# Nanobody substitutions at the surface of toxin YoeB

A tyrosine at the very end of the chain marks this site on the bacterial toxin YoeB. The site also includes a hydrophobic patch of leucines and isoleucines, and acidic residues on a helix and a loop.

Target sequence: MKISFLEDGWHDYLYWQTQDKKTLKRINQIIKDIQRNPFDGIGKPEPLKFDLSGLWSRRINQEHRLIYQVLDNEIIIIQCRYHY

Starting nanobody (VHH): QVQLVESGGGLVQAGDSLRLSCAASGRTYRIYNMAWFRQAPGKEREFVAAINLITGSTYYADSVRGRFTISKDNAKNTVNLRMNSLKSEDTAIYYCAASTKLGLSDYSNESSWDYWGQGTQVTVSS

Predicted structure:
Amino acid sequence: MKISFLEDGWHDYLYWQTQDKKTLKRINQIIKDIQRNPFDGIGKPEPLKFDLSGLWSRRINQEHRLIYQVLDNEIIIIQCRYHY
Amino acid sequence: QVQLVESGGGLVQAGDSLRLSCAASGRTYRIYNMAWFRQAPGKEREFVAAINLITGSTYYADSVRGRFTISKDNAKNTVNLRMNSLKSEDTAIYYCAASTKLGLSDYSNESSWDYWGQGTQVTVSS
């Protein structure tokens, strides 16, 4: 399964690489888990609602969420910093 | 800082069409929503249309639904407003706005929008 980052998602990922490697390790675990099963697993997977319908969320920690979209054989990481 | 630049305004006749464009530049990190507002002389600024740049969802004020279309441009962080069947009531300064929130609860509330352009005049003569 292909993993793609939108520009902001990649910007967030690089932020963690320089600022908090513990959080980056958590993000990497979440991405691996999404590749295995996009709709179930660690971080309390939840479909988003209303104007965000079609997007999914995984909990990085209390403050931060990883937001992604599931396409045919592709996962797009939209953001992985802050809450939506 | 983010700069929003509107273009495409002008003088047209009632019934004509016009296309406005807005480009966001500078630090456009997390610009997820863009919108158009307008202000007619002597009136408060009012919501016209918005688009979520991630999901493509669009929202319209009742006064323009069916006549105006907001869409993403091929250029990054750029949106267009196609205005058809223009009426004299559409005469206003049209402002572009942008938001860094992924989703908004109230598109018509000015406080939902973080960045604003300087506006472009649209005048519809009868």

All structures and binding outcomes here are predictions, with no affinity measurements to back them. Numbering is sequential along each chain rather than by an antibody scheme.

In the starting design, CDR1 meets the target helix around D8, CDR2 rests on target L55 and I78, and CDR3 reaches target D51, L52, I67 and Y84. Each step modifies the baseline, the best design so far, and is compared with it.

Step 1. N52→Q in CDR2 is computed to be strongly favorable. The asparagine only grazes target D51 and L52, whereas glutamine, one methylene longer, packs against L52. Binder T55 also gains contact with that leucine, and binder S57 settles against target D51 and hydrogen-bonds to its backbone. The benefit may therefore come from better seating of the whole loop. Q52 enters the baseline.

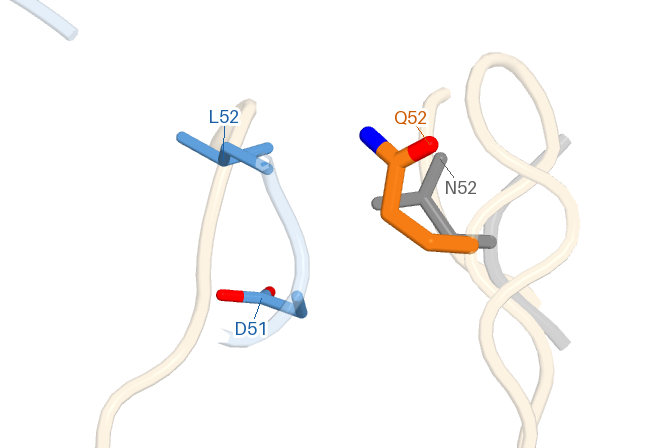
N52→Q beside target D51 and L52, with the old side chain gray, the new one orange and target residues blue. Here and below, any dashes link polar atoms that lie close in one sampled model; a bond that most other predictions lack is treated as absent in the text.

Step 2. Y29→W in CDR1 scores below the baseline. The tyrosine lies against target D8 and H11 and hydrogen-bonds to D12. Tryptophan keeps the packing and extends it to E7, but the D12 bond disappears, as does the salt bridge from binder framework residue K76 to target E7. The larger ring may fit less comfortably along the helix.

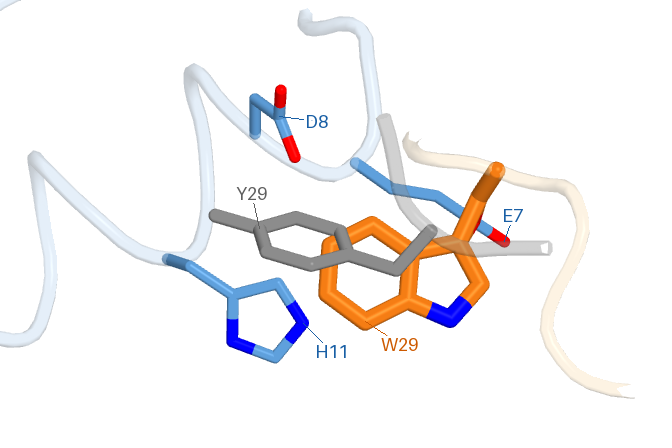
Y29→W near target E7, D8 and H11, with the old binder laid onto the new pose.

Step 3. With R30→I in CDR1, the nanobody is expected to be a weaker binder. The arginine hydrogen-bonds to target Q79, rests on Y82 and bonds to D8 through its own backbone. Isoleucine merely brushes D8. Binder Y29 also trades target D8 and D12 for E7, and binder K76 loses its salt bridge. A branched, nonpolar side chain seems poorly suited to this polar edge.

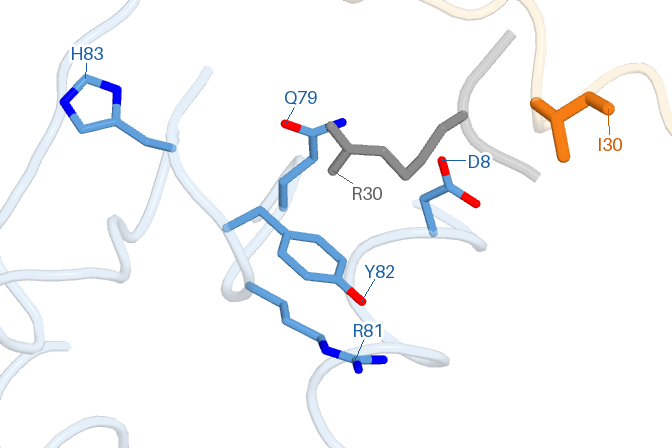
R30→I with target D8, Q79, R81, Y82 and H83.

Step 4. L102→K in CDR3 is predicted to bind far more weakly. The leucine sits among target L52, I67 and Y84, while the lysine variant cannot be placed reliably on the target. A likely cause is the cost of stripping water from a charged amine in hydrophobic surroundings.

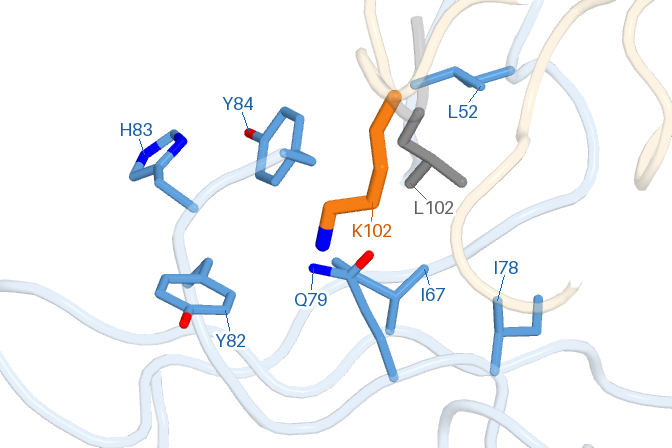
L102→K laid onto the earlier design's pose, among target residues including L52, I67 and Y84.

Step 5. I54→A in CDR2 scores far below the baseline. Isoleucine covers target L55 and I78, and with alanine no dependable binding arrangement emerges. A lone methyl group is probably too short to reach across these two nonpolar side chains.

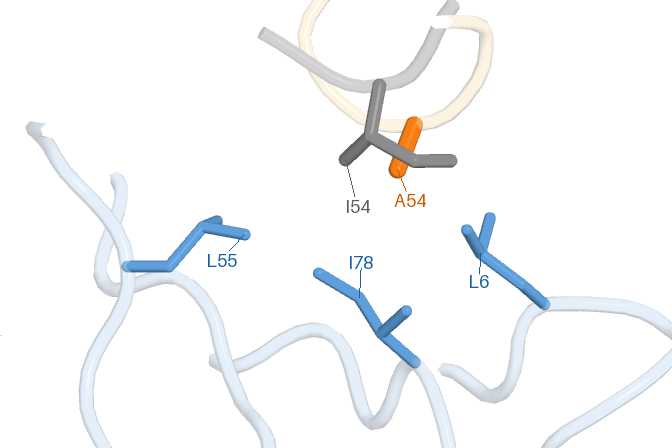
I54→A with target L6, L55 and I78.

Step 6. Y107→K in CDR3 is predicted to bind more tightly. The tyrosine leans on target D51 and hydrogen-bonds to it, whereas lysine forms a salt bridge with it. Here the amine has an acidic partner, which plausibly more than repays the lost ring contact. K107 is carried forward alongside Q52.

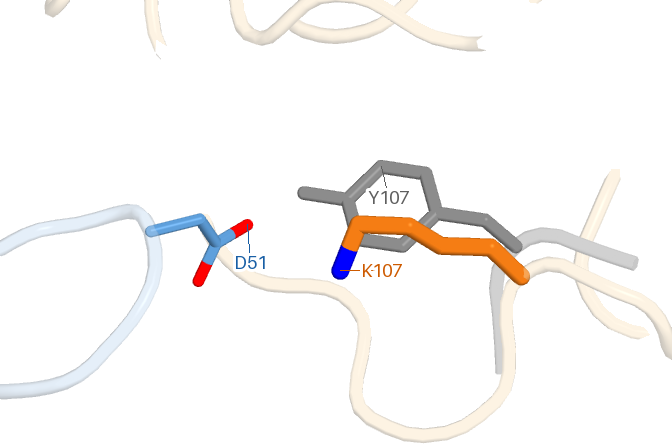
Y107→K next to target D51.

Step 7. Y29→W, now on the baseline containing K107, is again computed to be unfavorable. Of the tyrosine's contacts with target D8, H11 and D12, tryptophan retains only H11. Binder R30 gains packing on target D8 and a salt bridge to D12 but loses its bond to the R81 backbone, and binder L102 loses target Y84. The bulkier ring appears to disturb nearby contacts in both backgrounds.

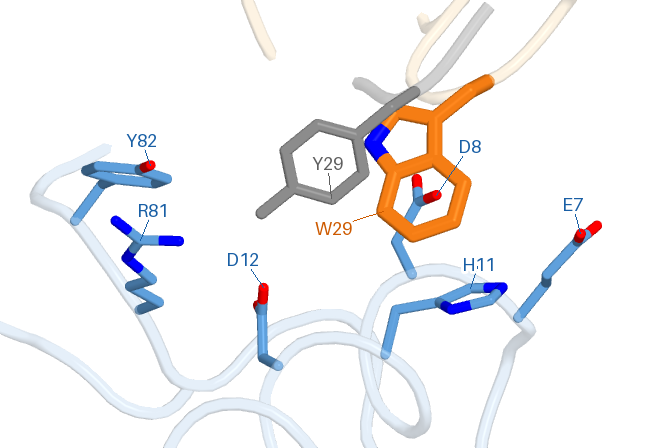
Y29→W with target E7, D8, H11, D12, R81 and Y82.

Step 8. R30→H scores about level with the baseline and is not kept. Histidine hydrogen-bonds to target D8 but gives up the arginine's contacts with R81 and Y82. Binder Y29 shifts from target D8 and D12 to E7, and binder Y32 loses a hydrogen bond to target Q79. The arginine's long reach thus looks dispensable, and histidine's polarity may explain why it is tolerated better than isoleucine.

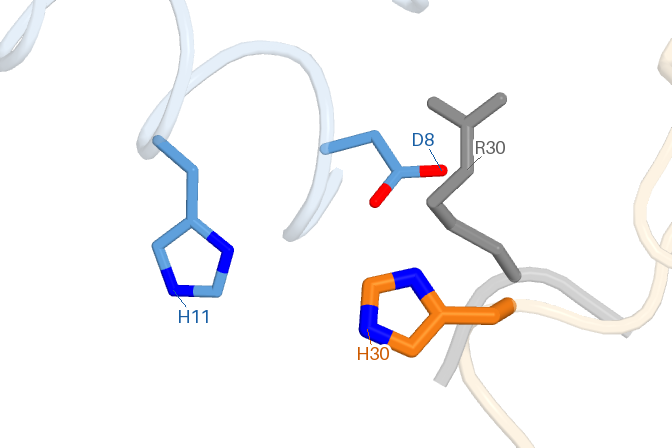
R30→H near target D8 and H11, with the old binder laid onto the new pose.

Step 9. G103→A in CDR3 is computed to be roughly neutral. Glycine has only glancing contact with target D51 and L52. Alanine rests against target Y84, and their backbones share a hydrogen bond. The contacts do not explain why these additions bring no gain, and the baseline keeps glycine.

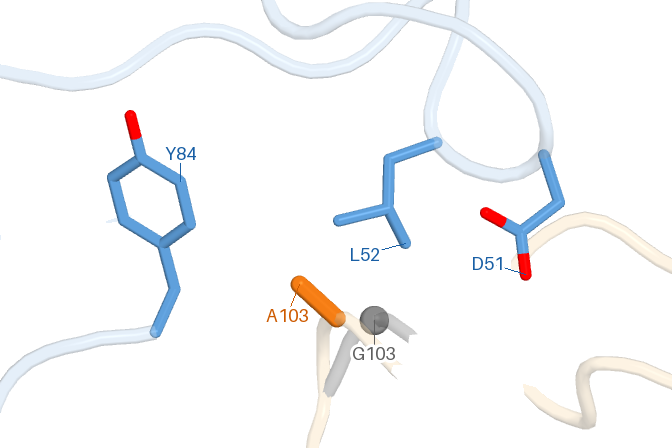
G103→A with target D51, L52 and Y84.

Step 10. L102→M leaves predicted binding essentially unchanged. Methionine preserves the leucine's packing against target L52, I67 and Y84 and also reaches Q79. A flexible hydrophobic side chain of similar size apparently serves equally well, and leucine stays.

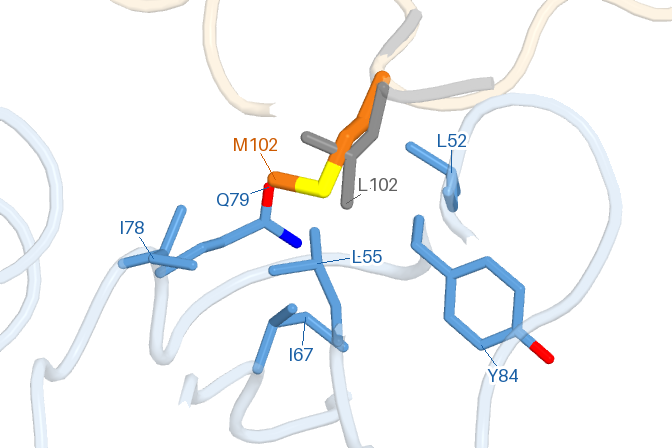
L102→M among target L52, L55, I67, I78, Q79 and Y84.

Step 11. N33→V in CDR1 scores below the baseline. The asparagine makes only marginal contact with target D51, and valine has no persistent partner on the target. So small a difference hardly explains the result, though an effect on the binder's own loop shape is possible.

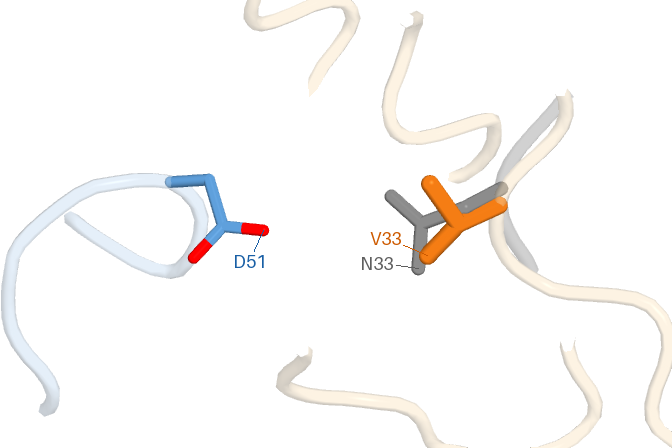
N33→V near target D51.

Step 12. S57→R/Y59→D/L102→N/G103→S, spanning CDR2 and CDR3, is expected to give a much weaker binder. In the baseline, binder S57 and Y59 both touch target D51 and hydrogen-bond to its backbone, L102 occupies the hydrophobic patch, and G103 makes little contact. The variant has no trustworthy modelled placement. An acid near D51 or a polar amide in the patch could each be costly, but the four effects cannot be separated.

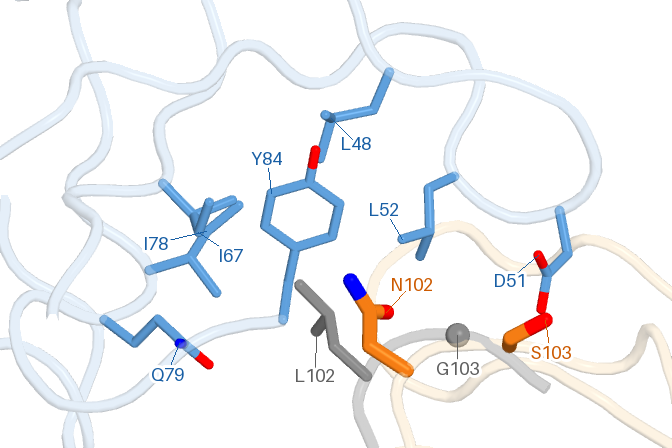
L102→N/G103→S laid onto the earlier design's pose, near target residues including D51, L52, I67 and Y84.

Step 13. L102→T is predicted to bind more weakly. Threonine still touches target L52 and Y84 but no longer reaches I67. It gains a hydrogen bond to target Q79, while binder Y32 loses its own bond to that residue. The new polar contact apparently cannot make up for the smaller hydrophobic surface.

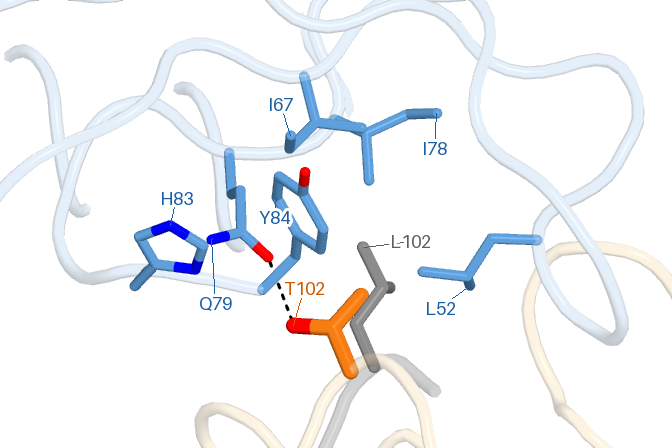
L102→T with target L52, I67, I78, Q79, H83 and Y84.

Step 14. S57→E in CDR2 is computed to be unfavorable. Glutamate remains against target D51 but lacks the serine's hydrogen bond to its backbone. Replacing a small hydroxyl with a carboxylate removes a donor and brings two negative charges together, and either could account for the decline.

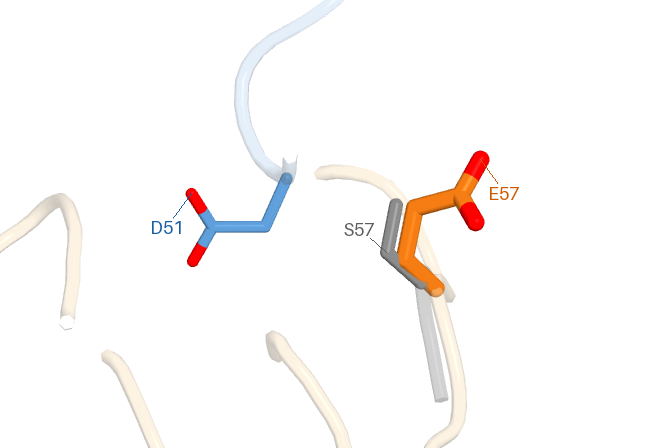
S57→E beside target D51.

Step 15. L102→D scores far below the baseline. Where leucine packs against target L52, I67 and Y84, aspartate leaves the binder's position unresolved. Taken with the lysine result, this suggests that the patch tolerates neither sign of charge.

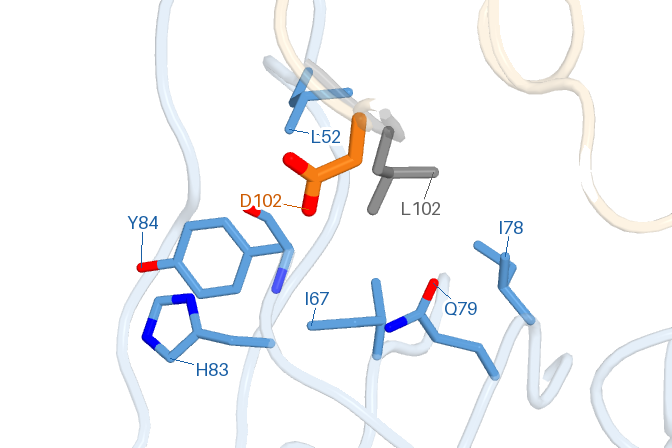
L102→D laid onto the earlier design's pose, among target residues including L52, I67 and Y84.

Step 16. Y29→G/R30→H/G103→A/L104→I is expected to make a stronger binder. In CDR1, G29 and H30 give up their predecessors' contacts and only skim the target helix. Binder R27 takes over from K76 as the salt-bridge partner of target E7, and binder Y32 gains packing on target I78 while losing its bond to Q79. In CDR3, A103 now rests on target L52, I104 scarcely meets target D51, like the leucine before it, and L102 loses target Y84. R30→H and G103→A are each neutral alone, so the gain may come from the other two substitutions or from the combination, perhaps by letting CDR1 settle differently. All four enter the baseline.

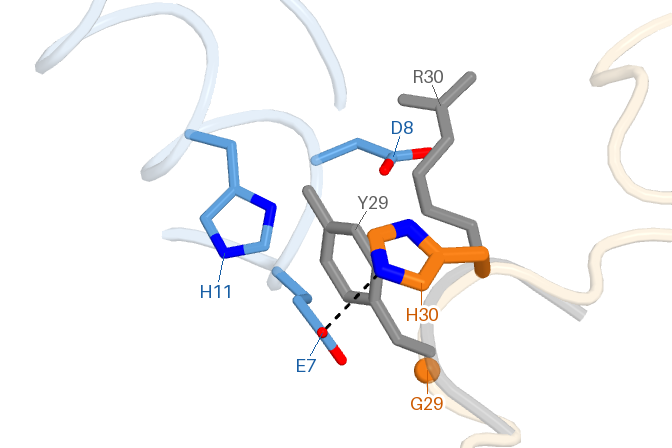
Y29→G/R30→H near target E7, D8 and H11, with the old binder laid onto the new pose.

Step 17. R27→Y/I54→Q/T55→S/L102→H is computed to be highly unfavorable. In the baseline, R27 pairs with target E7, while I54, T55 and L102 together cover target L52, L55, I67 and I78. T55 also hydrogen-bonds to the backbone of target D51. No reliable complex is modelled for the variant. Losing a charge pair and much nonpolar surface at once is a plausible cause, though no single substitution can be blamed.

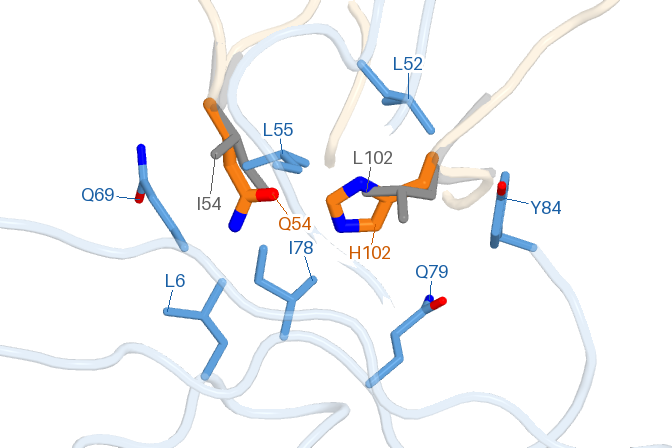
I54→Q/L102→H laid onto the earlier design's pose, near target residues including L52, L55, I78 and Y84.

The best design overall is that of step 16, carrying Y29→G/R30→H/N52→Q/G103→A/L104→I/Y107→K. It is predicted to bind far more tightly than the starting nanobody, and its interface is modelled with confidence.

Final sequence: QVQLVESGGGLVQAGDSLRLSCAASGRTGHIYNMAWFRQAPGKEREFVAAIQLITGSTYYADSVRGRFTISKDNAKNTVNLRMNSLKSEDTAIYYCAASTKLAISDKSNESSWDYWGQGTQVTVSS

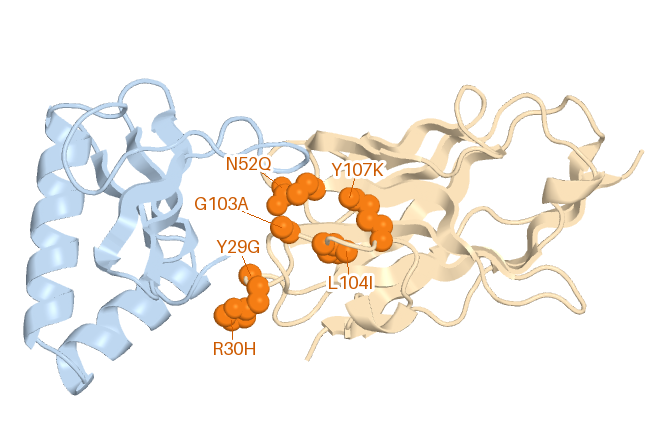
The final complex, with the target pale blue, the binder pale orange and side chains that differ from the start as orange spheres.

Against YoeB, the predictions favor a hydrophobic center with polar and positively charged partners around it. Binder position 102 does best with leucine or methionine against target L52 and I67, and position 54 with isoleucine's nonpolar bulk over target L55 and I78. Glutamine at binder position 52 adds packing on target L52, joined by binder T55 and A103. Around target D51, the preferred partners are a small hydrogen-bond donor at binder position 57 and lysine at 107. On the helix, binder R27 pairs with target E7 and binder Y32 bonds to target D8, although neither is tested alone.

The predictions disfavor charged or small polar side chains at binder position 102, truncation at 54 and an acid at 57. They also count against tryptophan at 29, isoleucine at 30 and valine at 33.